# Side-chain swaps at a nanobody interface with a Deinococcus histidine kinase

The starting design is a nanobody (VHH) that sits against a mostly helical patch of a Deinococcus histidine kinase. All structures and effects on binding here are computed rather than measured, and may be mistaken.

Target sequence: MSAAPFHLLLVEDELADALLFQDMLAEQDQDITVHHVQNGQEALDFLTRPDQTSRPHLIVLDLNMPIMNGHEFLERVKAIPEVRSIPVLVLSTSEHPSDIHRAYDQQVSGYVVKPGNYQEYMHVLETIRAYWRGLVRLPSLEEVIRGRVGS

Starting nanobody: QWQLVESGGGLVQAGGSLRLSCTASGFIFSMLIMGWYRQTAGNEREWVALIIDHYVTLYADSVKGRFTISRDNAKNTVYLQMNSLKPEDTAVYYCTAIEYSETASEKSQYWGQGTPVTVSS

Predicted structure:
């Protein structure tokens, strides 16, 4: 089935990593639209815009960022009914069990440790694409709004 | 002995255009992320545009639609075409090169000496 465009929000403060992420993903699937922001506050601003047509299907989040770190972002985004159902996949250099436990307590959909080399990174991105775009069914904004009305 | 040599800066009236160039030597150019940052007095350098060896680019919101970054790998050169210039674009523009390796966690960033751009009203 030819899928509709897939919208991904990348929250990453390192511009070189953001560029590499987009380049590697574009090599695999040119129908994925990546919107990049550099911190949690910019991510919140993007997610709370009145423009409903730009709502991402998936958020890829780096935990270690200046201004608003990823844990603070998670706390705030999960408190907003309109956006809390958007899955968040953590992509972080941290392997600390406390970071992992805290992220899952904050209702992330997964925690991936950034690979140390380019080939492993390409494989990680292919896996993310195959699962989130190719396999799972994701809620739409319309479905989220209907759920709120029925409660 | 690496070098980043910038050219193309100068004085231009608002609404005008400039093209900046930066030639890199002493690098494996295909392994560089190239780009431009700018700096106004009293502020930190801010990114303007970056480009990787493929066609993938990043632009700061303040320049999207007006600036275009490109590269010519045969000449080891990156370009910044600046159109519809505004007084707010007045800054020293720095070429940057980010050398990455097969190891994604190790990156080194290098800077040119800067080329001044002044946009008058």
């Amino acid at each position: 089935m030819s899928a509709a465009p897939f919208h991904l929000l990348l929250v990453e403060d390192e511009l070189a990593d953001a560029l590499l992420f987009q380049d590697m993903l574009a090599e695999q699937d040119q129908d994925i639209t990546v919107h990049h922001v550099q911190n949690g506050q910019e991510a919140l601003d993007f997610l709370t815009r009145p423009d409903q047509t730009s709502r991402p299907h998936l958020i890829v989040l780096d935990l270690n960022m200046p201004i608003m770190n990823g844990h603070e972002f998670l706390e705030r985004v999960k408190a907003i009914p309109e956006v809390r159902s958007i899955p968040v996949l953590v992509l972080s250099t941290s392997e600390h069990p406390s970071d992992i436990h805290r992220a899952y307590d904050q209702q992330v959909s997964g925690y991936v440790v950034k690979p140390g080399n380019y080939q492993e990174y390409m494989h990680v991105l292919e896996t993310i694409r195959a699962y989130w775009r190719g396999l799972v069914r994701l809620p739409s904004l319309e479905e989220v709004i209907r759920g709120r009305v029925g409660s | 002995q690496w070098q980043l040599v910038e050219s193309g800066g100068g004085l231009v009236q608002a609404g005008g255009s400039l093209r900046l160039s930066c030639t890199a030597s002493g690098f494996i150019f295909s392994m560089l992320i190239m780009g431009w940052y700018r700096q106004t007095a009293g502020n930190e350098r801010e990114w303007v545009a970056l480009i990787i060896d493929h066609y993938v680019t990043l632009y700061a919101d303040s320049v999207k639609g007006r600036f275009t970054i490109s590269r010519d790998n045969a000449k080891n050169t990156v370009y910044l075409q600046m159109n519809s210039l505004k007084p707010e674009d007045t800054a020293v523009y720095y070429c940057t090169a980010i050398e990455y390796s097969e190891t994604a966690s190790e990156k080194s960033q290098y800077w040119g000496q800067g080329t001044p751009v002044t946009v008058s009203s």

Numbering is sequential along each chain, not by an antibody scheme. The binder's three CDR loops and framework Trp47 cover a nonpolar strip formed by target Leu15, Ala16, Leu19 and Leu20. CDR2 also meets target Asp23 and Glu27, while CDR3 pairs with the backbone of target Gly116 and Tyr118. Each step makes swaps in the template, the best binder design so far.

## CDR1 over the nonpolar strip

Step 1, p.Ile33Tyr, replaces a side chain resting on target Ala16 and Leu19. By the model, the variant is less likely to bind. No reliable pose emerges, but the ring may be too bulky here.

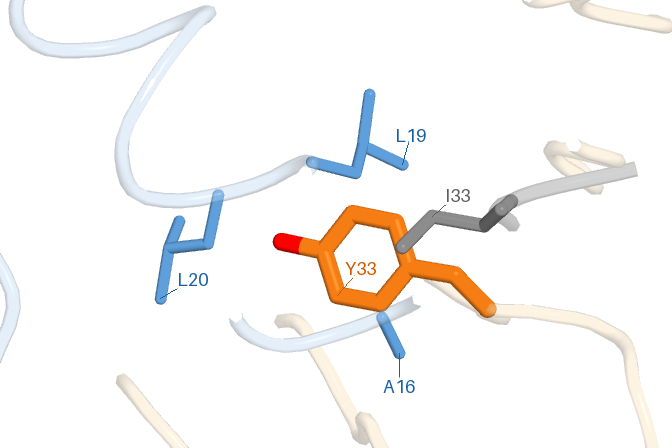
The p.Ile33Tyr swap, with the old side chain gray, the new one orange, and target Ala16, Leu19 and Leu20 blue. Throughout, dashed lines are the polar contacts of just the one model drawn; only those that persist from model to model count as bonds in the text.

Step 2, p.Ile33Val, shortens the same side chain over target Ala16 and Leu19. Predicted binding is again less likely, and the pose is uncertain. Since both larger and smaller residues lose ground, isoleucine seems well sized for this spot.

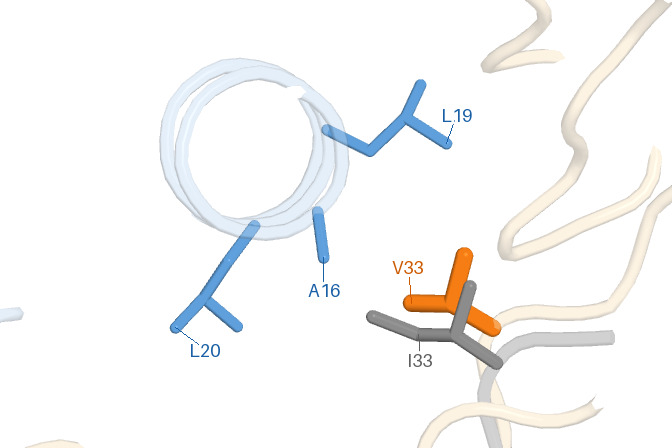
The p.Ile33Val swap beside target Ala16, Leu19 and Leu20.

## CDR2 at the acidic edge

Step 3, p.Ile52Ser, changes a residue lying against target Leu19, Leu20 and Asp23. The model finds this variant more likely to bind, and it becomes the template. Serine still touches Leu19 and Asp23, and may relieve crowding beside the carboxylate. The gain comes although binder His54 loses its hydrogen bond to target Glu27, binder Lys107 loses its salt bridge to target Asp17, and binder Asp53 now lies near the like-charged Asp23.

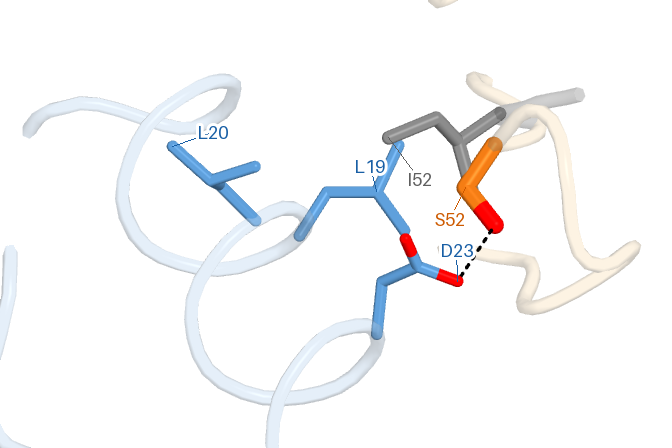
The p.Ile52Ser swap beside target Leu19, Leu20 and Asp23.

Step 4, p.Val56Lys, puts a positive charge where valine touches target Leu19 and Asp23. The modelled likelihood of binding is about the same, so valine stays. Lysine keeps only the Asp23 contact, while binder His54 regains its bond to target Glu27, perhaps an even trade.

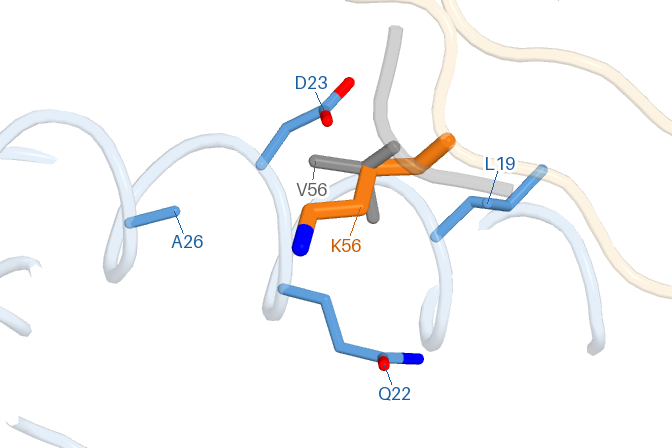
The p.Val56Lys swap with target Leu19, Gln22, Asp23 and Ala26.

Step 5, p.Val56Thr, replaces that same valine on target Leu19 and Asp23 with a polar residue of similar shape. Binding is more likely by the model, and the swap is kept. Threonine retains Leu19 and hydrogen-bonds to Asp23, which probably suits this border between nonpolar and acidic surface. Binder His54 gives up its own bond to Asp23, and binder Tyr100 gains one to the backbone of target Ala16.

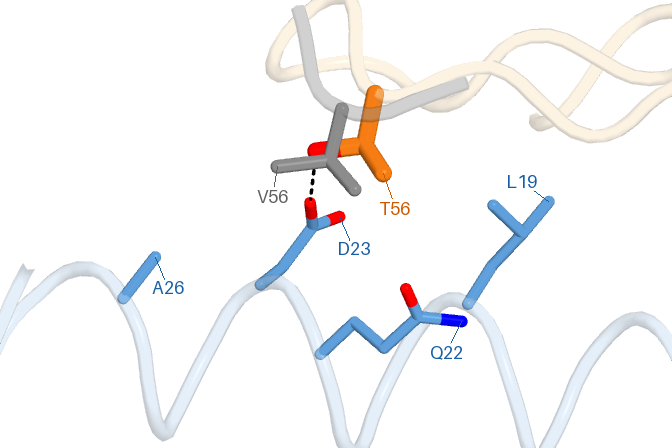
The p.Val56Thr swap with target Leu19, Gln22, Asp23 and Ala26.

## CDR2 and CDR3 along the helix

Step 6 is p.Leu50Trp + p.Thr56Asn + p.Tyr100Asn. Leu50 covers target Leu15 and Leu19, Thr56 spans target Leu19 and Asp23, and Tyr100 lies on target Ala16 and Leu20 while hydrogen-bonding to Ala16 and Asp17. The variant is far less likely to bind, by the model, which cannot place it with confidence. Crowding by tryptophan or loss of the tyrosine ring could contribute, but the effects cannot be separated.

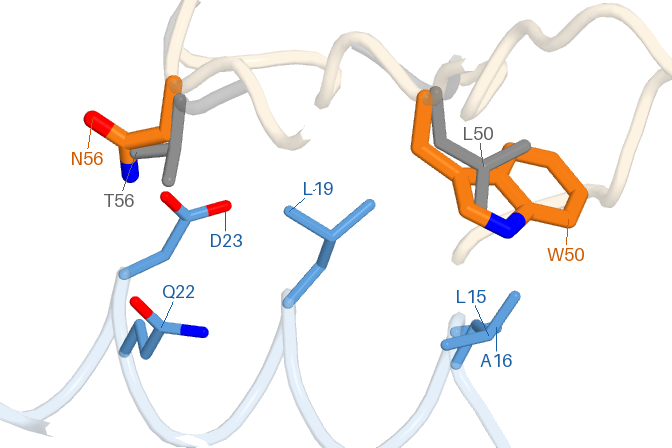
The p.Leu50Trp + p.Thr56Asn swaps laid onto the template's pose, with target Leu15, Leu19 and Asp23.

Step 7, p.Tyr100Lys + p.Lys107Asn, replaces that tyrosine and a lysine that touches target Ala16 and forms a salt bridge with target Glu14. The predicted chance of binding hardly moves, and the template stands. Lys100 lies along target Leu20 and Tyr118, and Asn107 hydrogen-bonds to Tyr118, possibly offsetting the lost polar contacts.

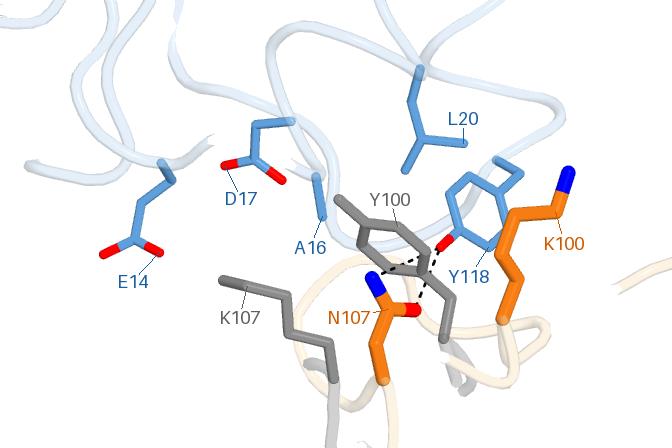
The p.Tyr100Lys + p.Lys107Asn swaps with target Glu14, Asp17, Leu20 and Tyr118.

Step 8, p.Thr56Ile, exchanges the threonine that touches target Leu19 and bonds to target Asp23. The model rates binding less likely. Isoleucine keeps only Leu19, suggesting that the hydroxyl matters in this template.

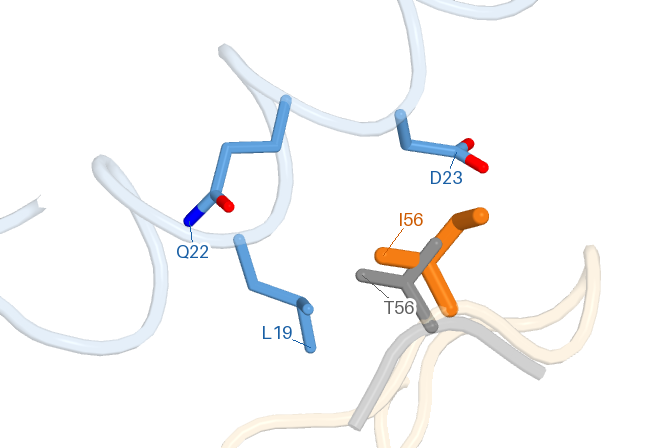
The p.Thr56Ile swap near target Leu19, Gln22 and Asp23.

Step 9, p.Ile98Arg, alters a side chain seated on target Ala16. Binding becomes far less likely in the model. Arginine still reaches Ala16, but binder Tyr100 loses its packing there and its bonds to the backbone of target Ala16 and Asp17. The long, charged side chain probably displaces the tyrosine.

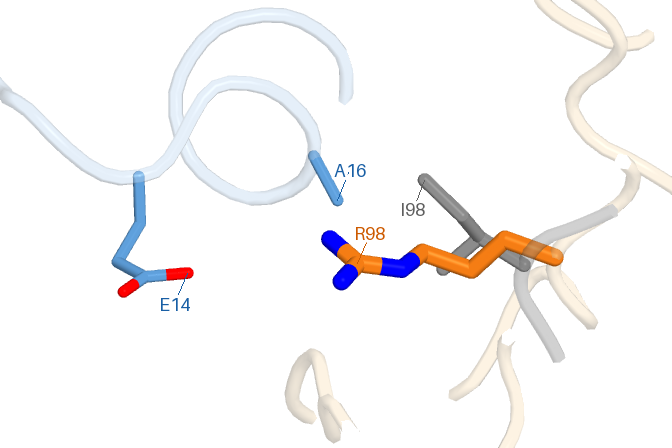
The p.Ile98Arg swap near target Glu14 and Ala16.

Step 10, p.Ser52Leu + p.Thr56Asn, replaces residues that, in this template, each touch target Leu19 and hydrogen-bond to target Asp23. By the model, the result is much less likely to bind. Both new side chains meet Asp23 without bonding to it and leave Leu19, and binder His54 no longer rests against Asp23. Losing the small hydroxyl residues around this carboxylate is a plausible cause.

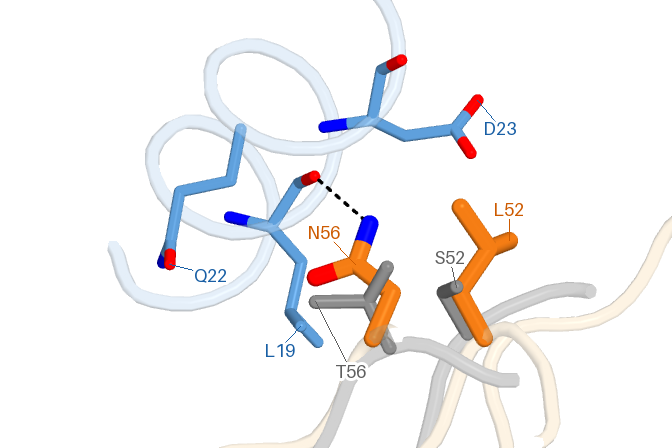
The p.Ser52Leu + p.Thr56Asn swaps with target Leu19, Gln22 and Asp23.

Step 11, p.Ser52Phe + p.Tyr100His, changes the serine at target Leu19 and Asp23 and the tyrosine at target Ala16, Asp17 and Leu20. The predicted likelihood of binding falls sharply. There is no dependable pose to inspect, though phenylalanine may be too large for position 52.

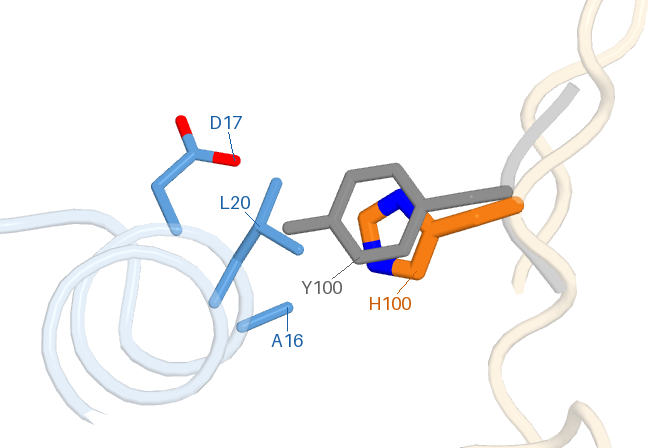
The p.Tyr100His swap laid onto the template's pose, with target Ala16, Asp17 and Leu20.

## The helix and the neighboring target loop

Step 12 is p.Asp53Leu + p.Ala104Glu. Asp53 sits near the negative charge of target Asp23, and Ala104 only grazes target Leu20, Gly116 and Tyr118. This variant is more likely to bind, by the model, and both swaps enter the template. Leu53 rests on target Tyr118, whereas Glu104 merely brushes target Gly116 and Asn117. Binder Ile33 reaches Leu20 and binder His54 bonds to Asp23 again, although binder Leu50 slips off target Leu19. Relief of repulsion and new packing probably help, but neither swap is tested alone.

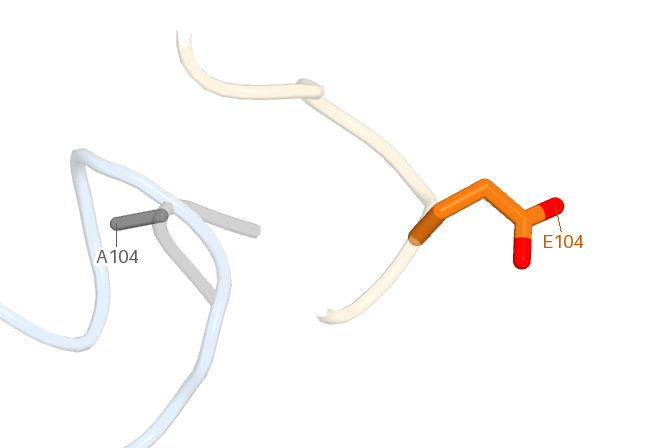
The p.Ala104Glu swap, with the old binder laid onto the new pose and no target residue close enough to draw.

Step 13 is p.Ile51Val + p.Leu53Ile + p.Glu102Thr. Leu53 contacts target Tyr118, while Ile51 only skims target Leu19, and Glu102 target Asn117 and Gln119. The model judges binding less likely. All three new residues make only glancing contact, and binder Ile33 and Thr56 lose some packing. The missing Tyr118 contact may be part of the reason.

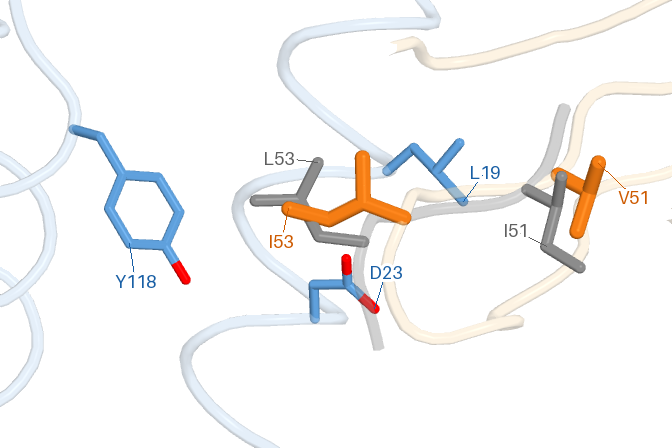
The p.Ile51Val + p.Leu53Ile swaps with target Leu19, Asp23 and Tyr118.

Step 14 is p.Ser52Tyr + p.Thr56Ser. Both old residues touch target Leu19 and bond to target Asp23, and Thr56 now also reaches target Gln22 and Glu27. The variant is predicted to be far less likely to bind. Its pose is unresolved, but bulk at position 52 is again a suspect.

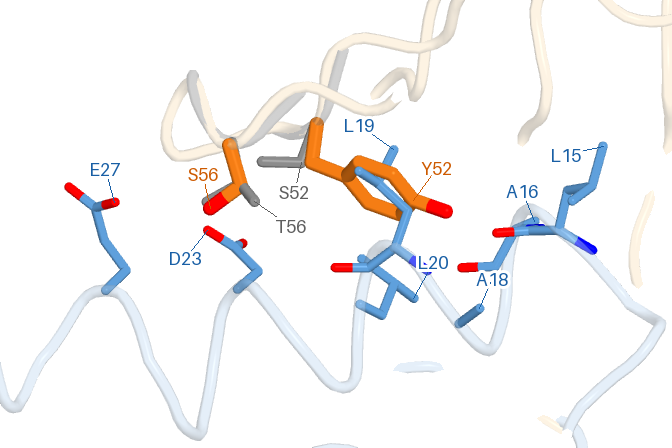
The p.Ser52Tyr + p.Thr56Ser swaps laid onto the template's pose, with target Leu19, Leu20, Asp23 and Glu27.

Step 15 is p.Ile98Thr + p.Tyr100Met + p.Ser105Ala. Ile98 contacts target Ala16, Tyr100 engages target Ala16, Asp17, Leu20 and Tyr118, and Ser105 grazes target Gly116 and Asn117. Binding is less likely, by the model. Thr98 has no stable contact, Met100 keeps only Leu20 and Tyr118, and binder Lys107 loses its salt bridge to target Glu14. Ala105 settles on Gly116, apparently too little to compensate.

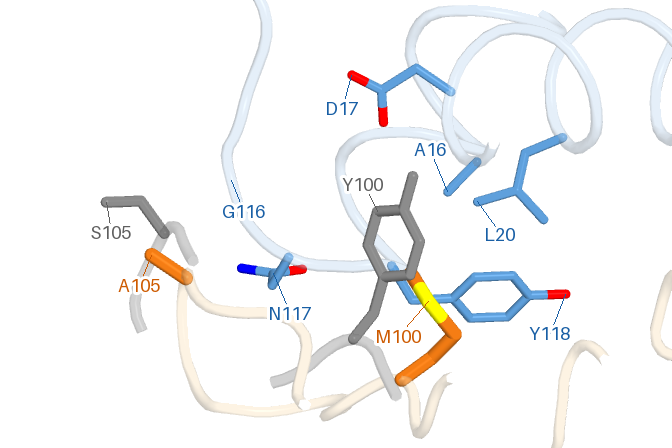
The p.Tyr100Met + p.Ser105Ala swaps with target Ala16, Asp17, Leu20, Gly116 and Tyr118.

Step 16 is p.Tyr55Gly + p.Thr56Ile + p.Glu106Gly. Tyr55 has no lasting target contact, Thr56 bonds to target Asp23 and Glu27, and Glu106 scarcely reaches target Gly116. The model makes this variant more likely to bind, and it becomes the template. Gly55 brushes Asp23, and Ile56 lies against target Leu19, Gln22 and Asp23. New backbone hydrogen bonds join binder Gly106 to target Gly116, binder Thr103 to target Asn117, and binder His54 to target Asp23. Because p.Thr56Ile alone is unfavorable in step 8, the glycines may compensate by letting the loops adjust, though the template also differs.

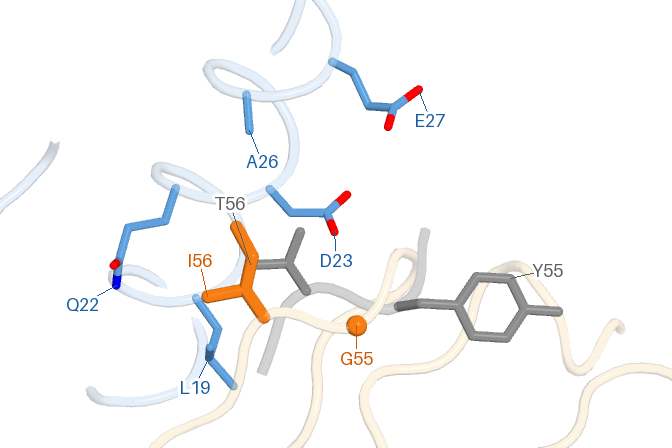
The p.Tyr55Gly + p.Thr56Ile swaps with target Leu19, Gln22, Asp23 and Glu27.

Step 17, p.Ser105Tyr, enlarges a residue in faint contact with target Gly116. By the model, the variant is about as likely to bind, so serine stays. Tyrosine leans on Gly116, a contact that seems to add little.

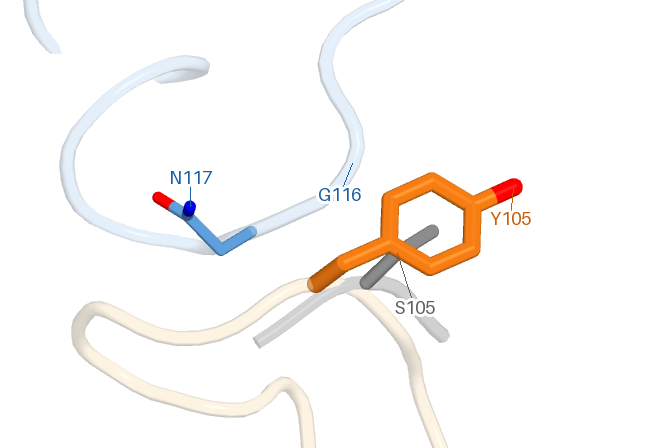
The p.Ser105Tyr swap beside target Gly116 and Asn117.

## The whole interface

The best design comes from step 16 and carries p.Ile52Ser + p.Asp53Leu + p.Tyr55Gly + p.Val56Ile + p.Ala104Glu + p.Glu106Gly relative to the start. By the model, it is far more likely to bind than the starting nanobody, and its interface is predicted with confidence.

Best design: QWQLVESGGGLVQAGGSLRLSCTASGFIFSMLIMGWYRQTAGNEREWVALISLHGITLYADSVKGRFTISRDNAKNTVYLQMNSLKPEDTAVYYCTAIEYSETESGKSQYWGQGTPVTVSS

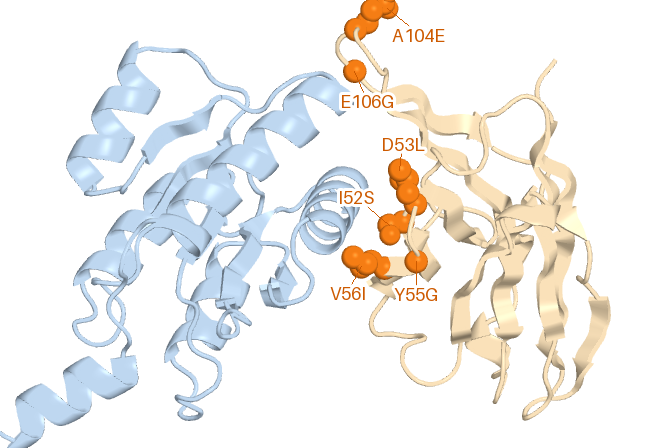
The whole complex, with the target pale blue, the binder pale orange and side chains that differ from the start as orange spheres.

The predictions favor a binder that covers the target's nonpolar strip with Ile33, Trp47, Leu50, Leu58, Ile98 and Tyr100. Binder Tyr100 and Lys107 also engage target Asp17 and Glu14, although a lysine and asparagine pair does about as well. Beside target Asp23, the model prefers a small serine at binder position 52, and at 56 either threonine or, in the glycine-containing design, isoleucine. Leucine at 53 against target Tyr118 and glycines at 55 and 106 are favored within combined swaps, as is CDR3 backbone bonding to target Gly116 through Tyr118.

The predictions disfavor resizing binder Ile33 and placing arginine at 98. With less certainty, since other swaps accompany them, they also argue against bulky residues at 52 and against keeping a negative charge at 53 beside target Asp23.